Interviewer: The target is a pyrrolo-quinoline quinone repeat domain-containing protein from Myxococcota, possibly a single domain of it.

Target sequence: MEAGYRESAAQDRSLLVVAFAARVFGLKPDDGSVAWEHVMSGGGEVEIQVHRGRVFATTGRELHCLDYLTGRVIGKVTVPDRYKGRPTMVIERDRLYLGSAGEVTCFALDDGRVLWSQGFPGRGLGGVALGFPGNLRQADDRGSQ

Starting minibinder sequence: MRSAAEELADYILRELPGPTAKLNALLDLAEASDPEDAEEVLFRFRWLANQNPEDAERVLRERGQ

This is the structural model for those sequences.
């Protein structure tokens, strides 16, 4: 179930979502003017997914759910067992998968609840690539400097 | 494109003091809304409840009567 879905919200493509430097912006695609700005707590690089009228943004330590049109916070959750590293995310069906520092955490989209978390003991704390067929997010080992 | 219920739910999240007040107000709003709007409001309720489990348990227990 994709709670909060409205036909008009699912079709809305009026904003380009941009994220970097612990911030998320909604931009008007025609001229680049800023419609809204959201600051992530904790700093660091930000990974985003835009899905059915919502922006899911993470620094790897927190996951924020924002309204797509206004950038206002709908909710936040803490990501368990966090270490340094650029996070990755994919959304598939009613779940969000977050990869960071050699671990994967699965969240329910409808309430942000952690459904499971999986580490890989002895396999390192590097960046995590995530993928379903046709839905893939590659890891960035350094996040760059 | 946003409904009045979504606007009010975001106002509740932004302006009301503390999780208990927000959780109660979101449930009141959902109950007063048609099903489609209620789903948007309840999405917000569930995320807030997940972040505030003790408050949510108390709110739901007190209202489940």
């Amino acid at each position: 179930m994709e709670a909060g879905y409205r036909e008009s919200a699912a079709q809305d493509r009026s904003l380009l979502v941009v994220a970097f430097a612990a911030r998320v912006f909604g931009l008007k695609p025609d001229d680049g003017s800023v419609a809204w700005e959201h600051v992530m707590s904790g700093g660091g690089e930000v990974e985003i997914q835009v899905h059915r009228g919502r922006v899911f943004a993470t620094t790897g330590r927190e996951l924020h759910c924002l309204d797509y049109l206004t950038g206002r916070v709908i909710g936040k959750v803490t990501v368990p067992d966090r270490y340094k590293g650029r996070p990755t995310m994919v959304i598939e069906r009613d779940r969000l998968y977050l990869g960071s520092a050699g671990e994967v955490t699965c969240f329910a989209l409808d309430d942000g609840r952690v459904l499971w978390s999986q580490g890989f003991p002895g396999r390192g704390l590097g960046g995590v690539a995530l993928g379903f067929p046709g839905n893939l997010r590659q890891a960035d080992d350094r996040g760059s400097q | 494109m946003r409904s009045a219920a979504e606007e009010l739910a975001d106002y509740i999240l932004r302006e009301l003091p503390g999780p208990t007040a927000k959780l109660n107000a979101l449930l009141d709003l959902a109950e007063a809304s048609d099903p489609e709007d209620a789903e948007e409001v309840l999405f917000r309720f569930r995320w807030l409840a997940n972040q505030n489990p003790e408050d949510a348990e108390r709110v739901l227990r007190e209202r489940g009567q």

Designer: Every structure and binding outcome here comes from computation, not experiment.

Interviewer: Binder R44, in helix 3, forms a salt bridge with target D67, rests on I74 and lies near the positive R54. How does a design with R44→M compare in affinity?

Designer: Predicted affinity is lower. Methionine still rests on I74 but cannot pair with D67, which probably costs more than relieving repulsion from R54 gains. The starting design remains the template.

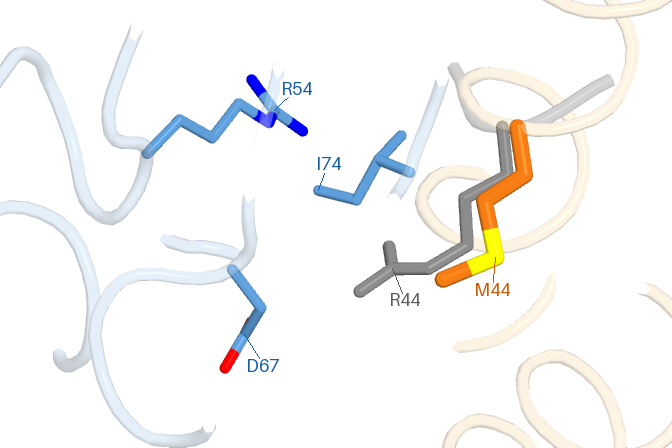
R44→M beside target R54, D67 and I74, with the old side chain gray, the new one orange and target residues blue. These views use one predicted model apiece and draw its polar contacts as dashes; the discussion ignores those that don't recur across predictions.

Interviewer: Binder E40, also in helix 3, pairs with target R54 and lies against R6. What is the impact of E40→A?

Designer: Negative, the prediction says. Alanine only grazes R54, lacking the reach and charge that presumably suit these two arginines.

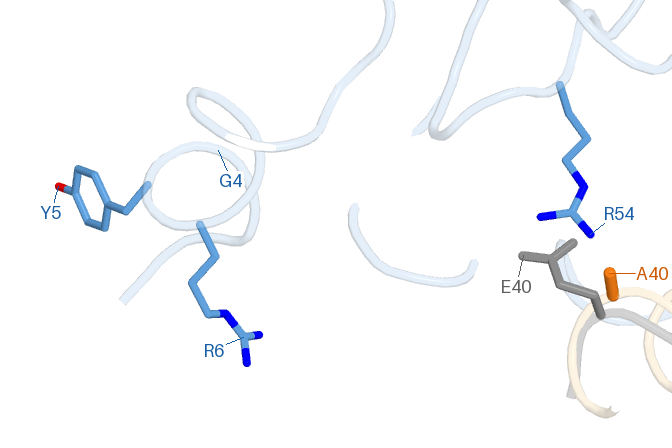
E40→A near target R6 and R54.

Interviewer: Further along, binder W47 nestles among target F56, C65, G75, V77, D111 and G112, hydrogen-bonding to the L109 backbone. Does W47→N leave binding unchanged?

Designer: No, predicted binding falls sharply, and no reliable bound arrangement emerges. A small polar amide probably cannot fill the space that the broad indole ring occupies.

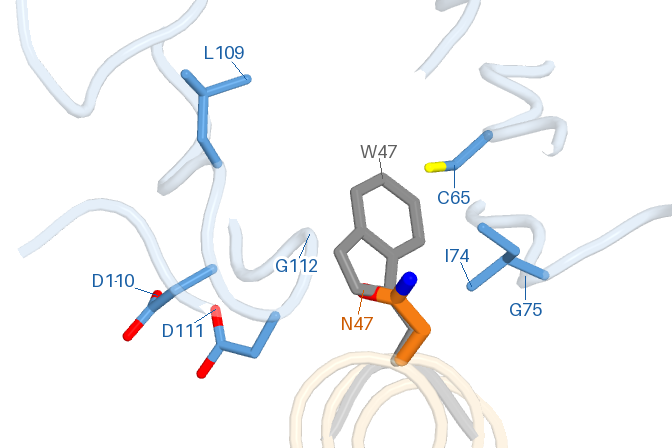
W47→N laid onto the template's pose, near target C65, G75 and L109.

Interviewer: Rate R44→I together with R46→S. Binder R44 pairs with target D67, while R46, on the same helix, hydrogen-bonds to the D110 backbone and touches D111.

Designer: Negative, as modelled. I44 keeps contact with target I74 and S46 with D111, but both polar links vanish, as does binder R2's salt bridge to D67. Either substitution could be responsible.

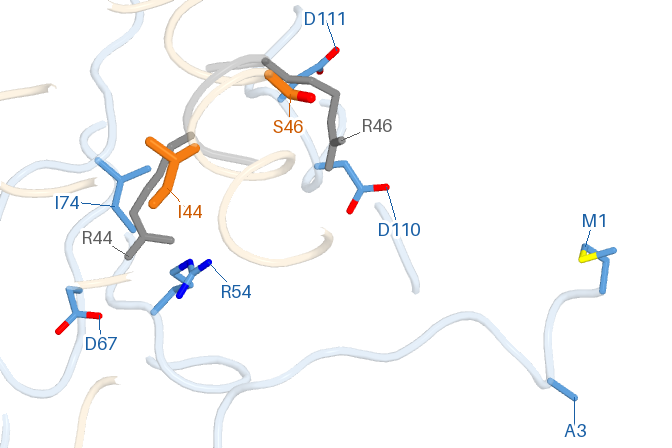
R44→I and R46→S near target D67, I74, D110 and D111.

Interviewer: Binder D34 sits in a loop without steady target contact. What does D34→E do to affinity?

Designer: It leaves predicted affinity about the same. The longer acid finds no lasting partner either, and the template keeps D34.

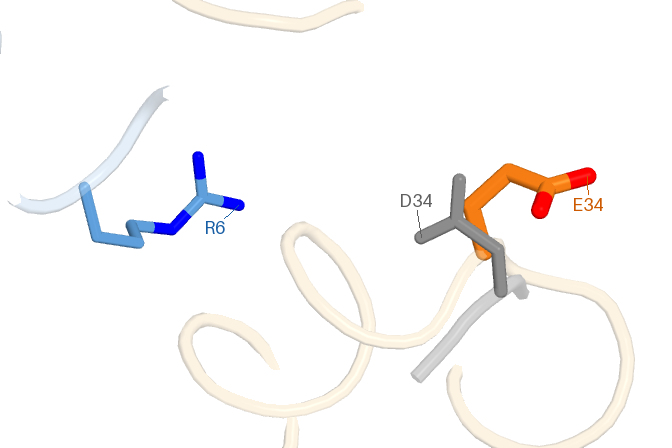
D34→E with target R6.

Interviewer: Back to binder R44, with its links to target D67 and I74. How would R44→T change engagement?

Designer: It weakens engagement in the model. Threonine touches I74, as methionine and isoleucine do, which suggests that packing cannot replace the salt bridge.

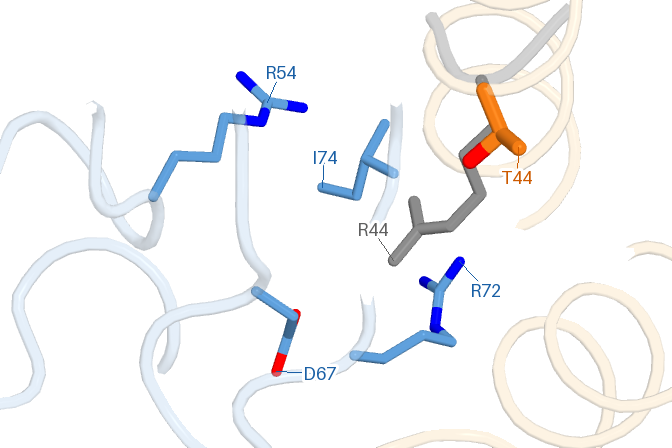
R44→T near target R54, D67 and I74.

Interviewer: In helix 3, binder F43 lies against target R54, C65, I74 and D110. Binder N50 hydrogen-bonds to the D111 and G112 backbones and touches R113. How does a design with F43→Q and N50→Y compare?

Designer: Expected affinity is lower. Q43 hydrogen-bonds to target R54 and retains I74, but loses its packing against C65 and D110. Y50 trades asparagine's backbone bonds for one to V114 and touches V77, G112 and R113. Either trade might be unfavorable, and this design cannot separate them.

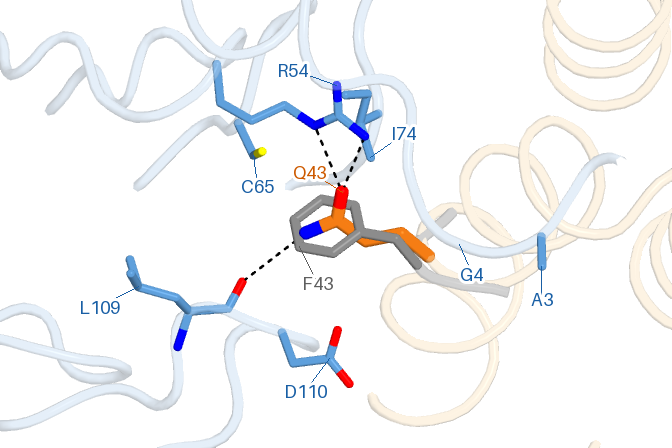
F43→Q among target R54, C65, I74 and D110.

Interviewer: Binder R2, in the opening loop, pairs with target D67 and touches L69 and T70. Binder P53, in helix 4, has no steady contact. What is the impact of R2→N with P53→R?

Designer: Positive, by prediction, so this becomes the template. N2 hydrogen-bonds to target D67, while R53 finds no regular partner. A compact amide may fit better here, but the contacts don't clearly explain the gain, and neither substitution can take sole credit.

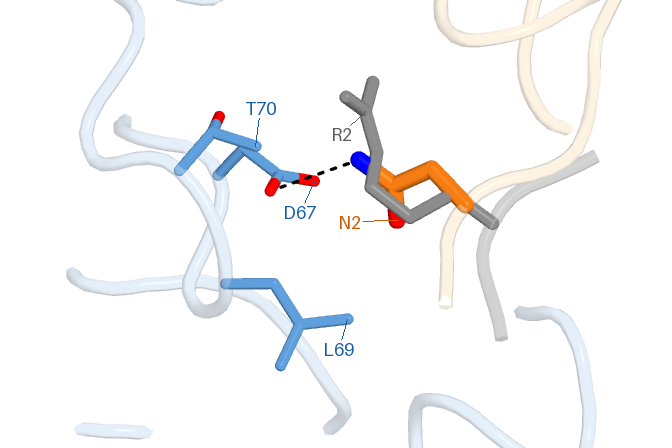
R2→N beside target D67, L69 and T70.

Interviewer: Binder R14, in helix 1, sits near the like-charged target R72, and binder W47 fills the site around F56, C65 and V77. Do R14→W and W47→L leave binding unchanged?

Designer: No, computed binding drops steeply, with no trustworthy placement on the target. Given the W47→N result, losing the indole is the likelier cause, though W14 may contribute.

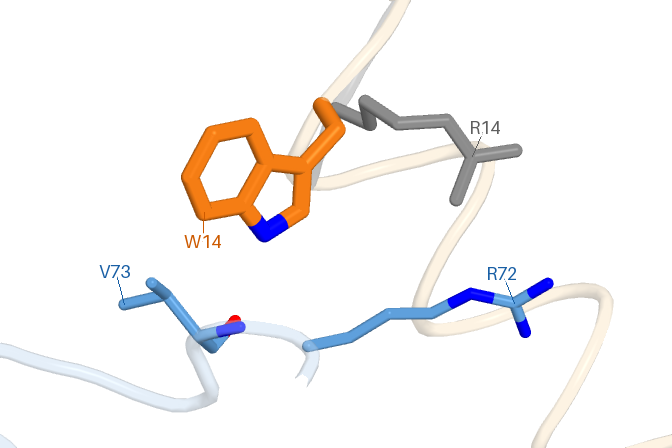
R14→W laid onto the template's pose, near target R72 and V73.

Interviewer: Binder R58, in helix 4, makes no steady target contact. How do you rate R58→E?

Designer: Essentially null in the prediction. Glutamate makes none either, so the charge reversal is probably too distant to matter. The template keeps R58.

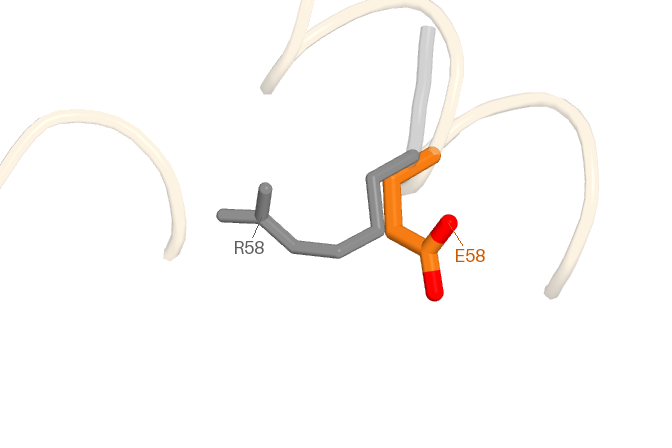
R58→E, with no target residue close enough to draw.

Interviewer: What does F43→Q alone do, replacing the binder ring that rests on target R54, C65, I74 and D110?

Designer: It lowers predicted affinity. Glutamine keeps I74 and hydrogen-bonds to R54 and the D110 backbone, but loses C65, while binder R46 loses its own bond to D110. Aromatic packing seems worth more here than added hydrogen bonds.

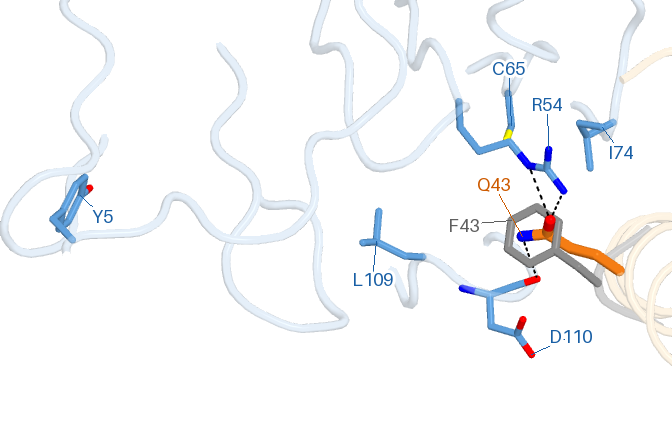
F43→Q near target R54, C65, I74 and D110.

Interviewer: Binder M1, at the tip of the opening loop, just brushes target D12 and L69. How would M1→L change engagement?

Designer: Modelled engagement stays roughly level. Leucine also only skims L69, so this position probably contributes little. M1 stays.

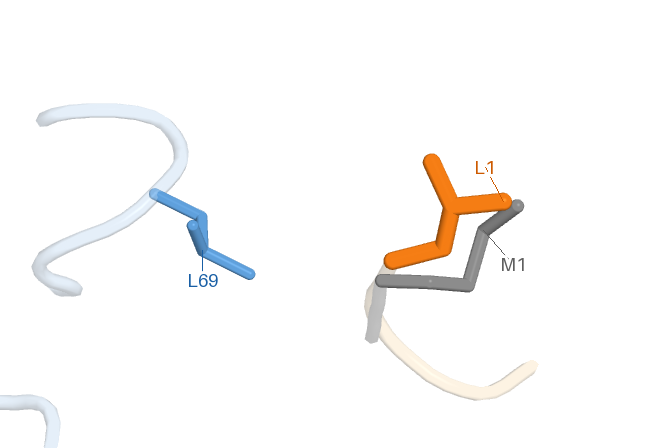
M1→L beside target L69.

Interviewer: Binder R46 hydrogen-bonds to the target's D110 backbone and touches D111. How does a design with only R46→Q compare?

Designer: Its predicted affinity is lower. Glutamine keeps the D111 contact but misses the backbone bond, as serine does. Arginine's length and positive charge likely suit this acidic loop.

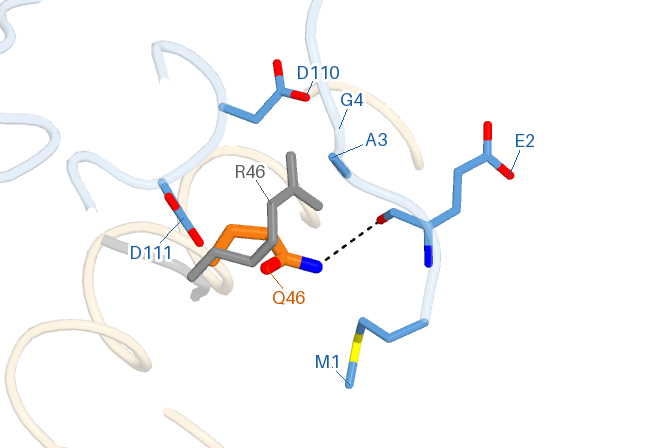
R46→Q near target D110 and D111.

Interviewer: Binder Q51, in helix 3, lies against target K76 and V77. What is the impact of Q51→W?

Designer: Negative, according to the model. Tryptophan retains both contacts and adds target T78, so the contacts don't explain the decline. Touching more of the target is no guarantee of a better design.

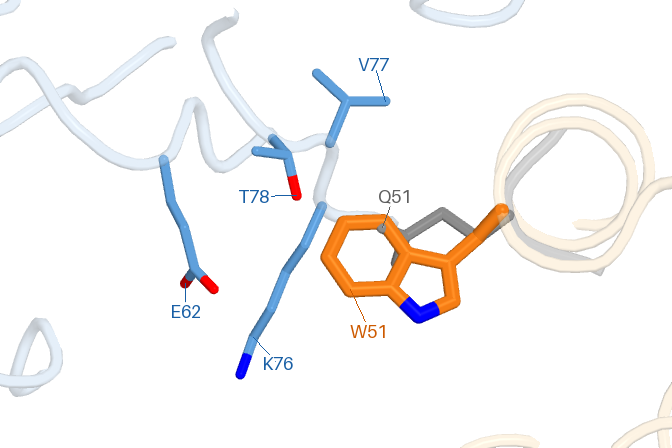
Q51→W beside target K76, V77 and T78.

Interviewer: Binder R14 still sits close to the positive target R72. Does R14→E leave binding unchanged?

Designer: No, predicted binding goes up. E14 forms a salt bridge with R72, plausibly helping by turning repulsion into attraction. This design is the new template.

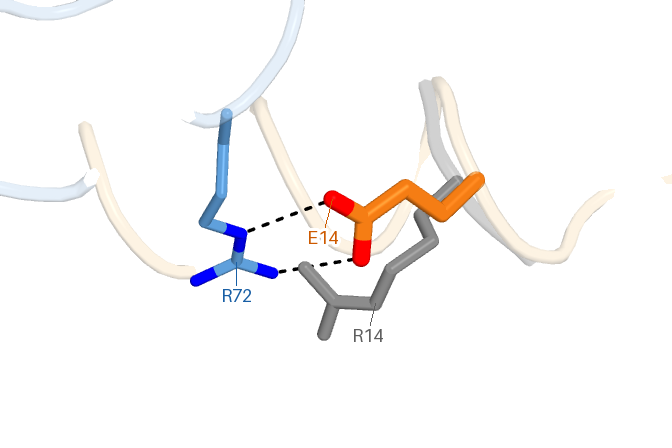
R14→E with target R72.

Interviewer: Binder E6, in helix 1, has a salt bridge to target R6 but sits near the negative D67. Rate E6→V.

Designer: Positive in the prediction, and it joins the template. Valine has no steady target contact. Removing an acid near D67 may outweigh the lost bridge, or a hydrophobic side chain may settle the binder's helices. Both explanations are tentative, especially as binder D10 now lies near D67.

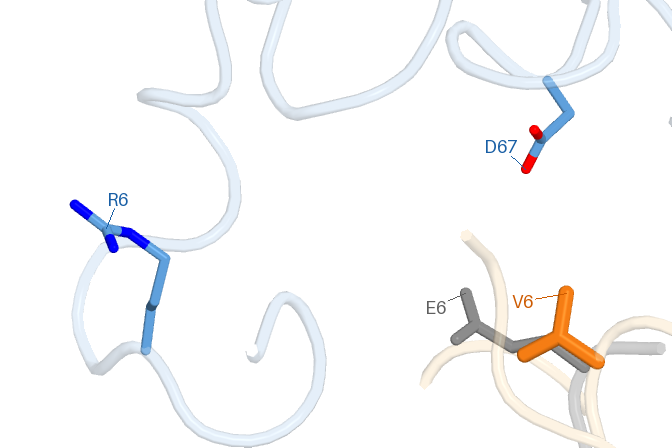
E6→V near target R6 and D67.

Interviewer: Binder N2 hydrogen-bonds to target D67 from the opening loop. What does N2→T do to affinity?

Designer: It lowers predicted affinity greatly. Threonine loses that bond and merely grazes target L69 and T70, despite new binder contacts around K76, V77 and T78. The shorter, branched side chain probably cannot reach D67 as asparagine does. The template keeps N2.

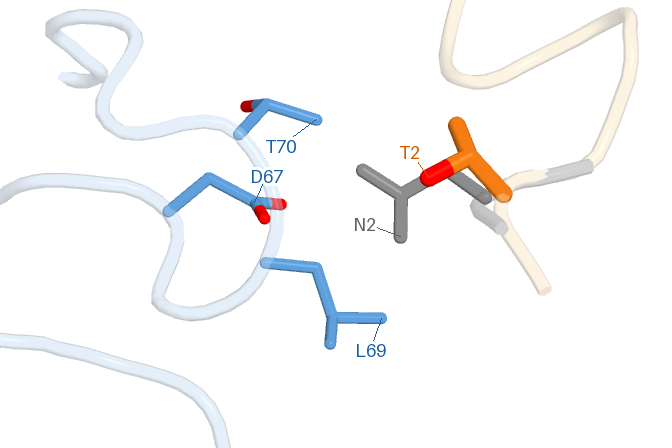
N2→T beside target D67, L69 and T70.

Interviewer: Binder R44 still pairs with target D67 and rests on I74. How would R44→K change engagement?

Designer: It weakens predicted engagement severely. Lysine keeps the positive charge and the I74 contact, yet forms no bridge to D67, and binder L13 loses touch with I74. Arginine's longer reach and forked guanidinium group seem to matter beyond charge alone.

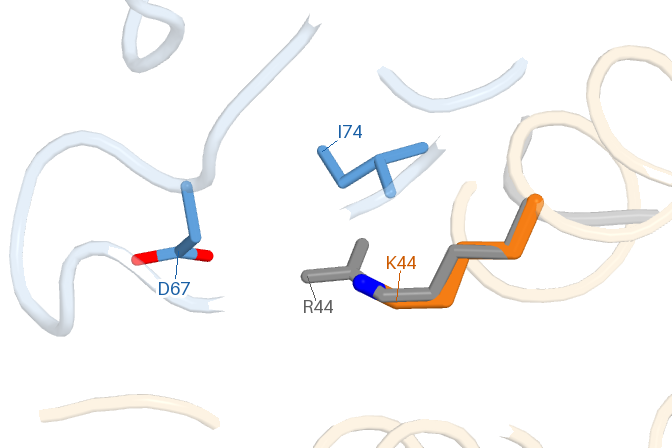
R44→K beside target D67 and I74.

Interviewer: Which design is best overall?

Designer: The template carrying R2→N, E6→V, R14→E and P53→R. It is predicted to bind far better than the start, with a confidently modelled interface.

Final sequence: MNSAAVELADYILEELPGPTAKLNALLDLAEASDPEDAEEVLFRFRWLANQNREDAERVLRERGQ

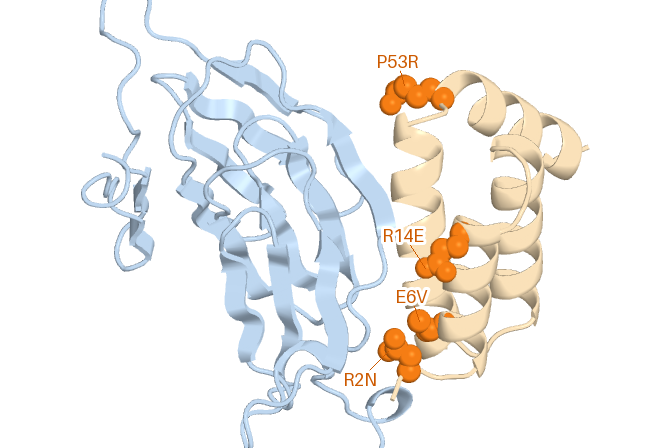
The whole final complex, with the target pale blue, the binder pale orange and side chains that differ from the start as orange spheres.

Interviewer: What does this target want from a binder?

Designer: The predictions favor an interface carried by helix 3. Binder W47 supplies a large ring among target F56, C65 and V77, with a hydrogen bond to the L109 backbone, and F43 adds aromatic packing against C65 and I74. Around them, the binder needs an acid at 40 for target R54, arginine specifically at 44 for D67, and arginine at 46 for the D110 backbone. Binder N50 also bonds to that loop's backbone, though it is never changed alone.

Toward the binder's N-terminus, the predictions favor asparagine at 2 to reach target D67, valine over glutamate at 6, and an acid at 14 facing R72. Positions 1, 34 and 58 tolerate the substitutions tried. They disfavor shrinking the aromatic rings, breaking the binder's links to target D67, placing arginine opposite R72, and putting tryptophan at binder position 51.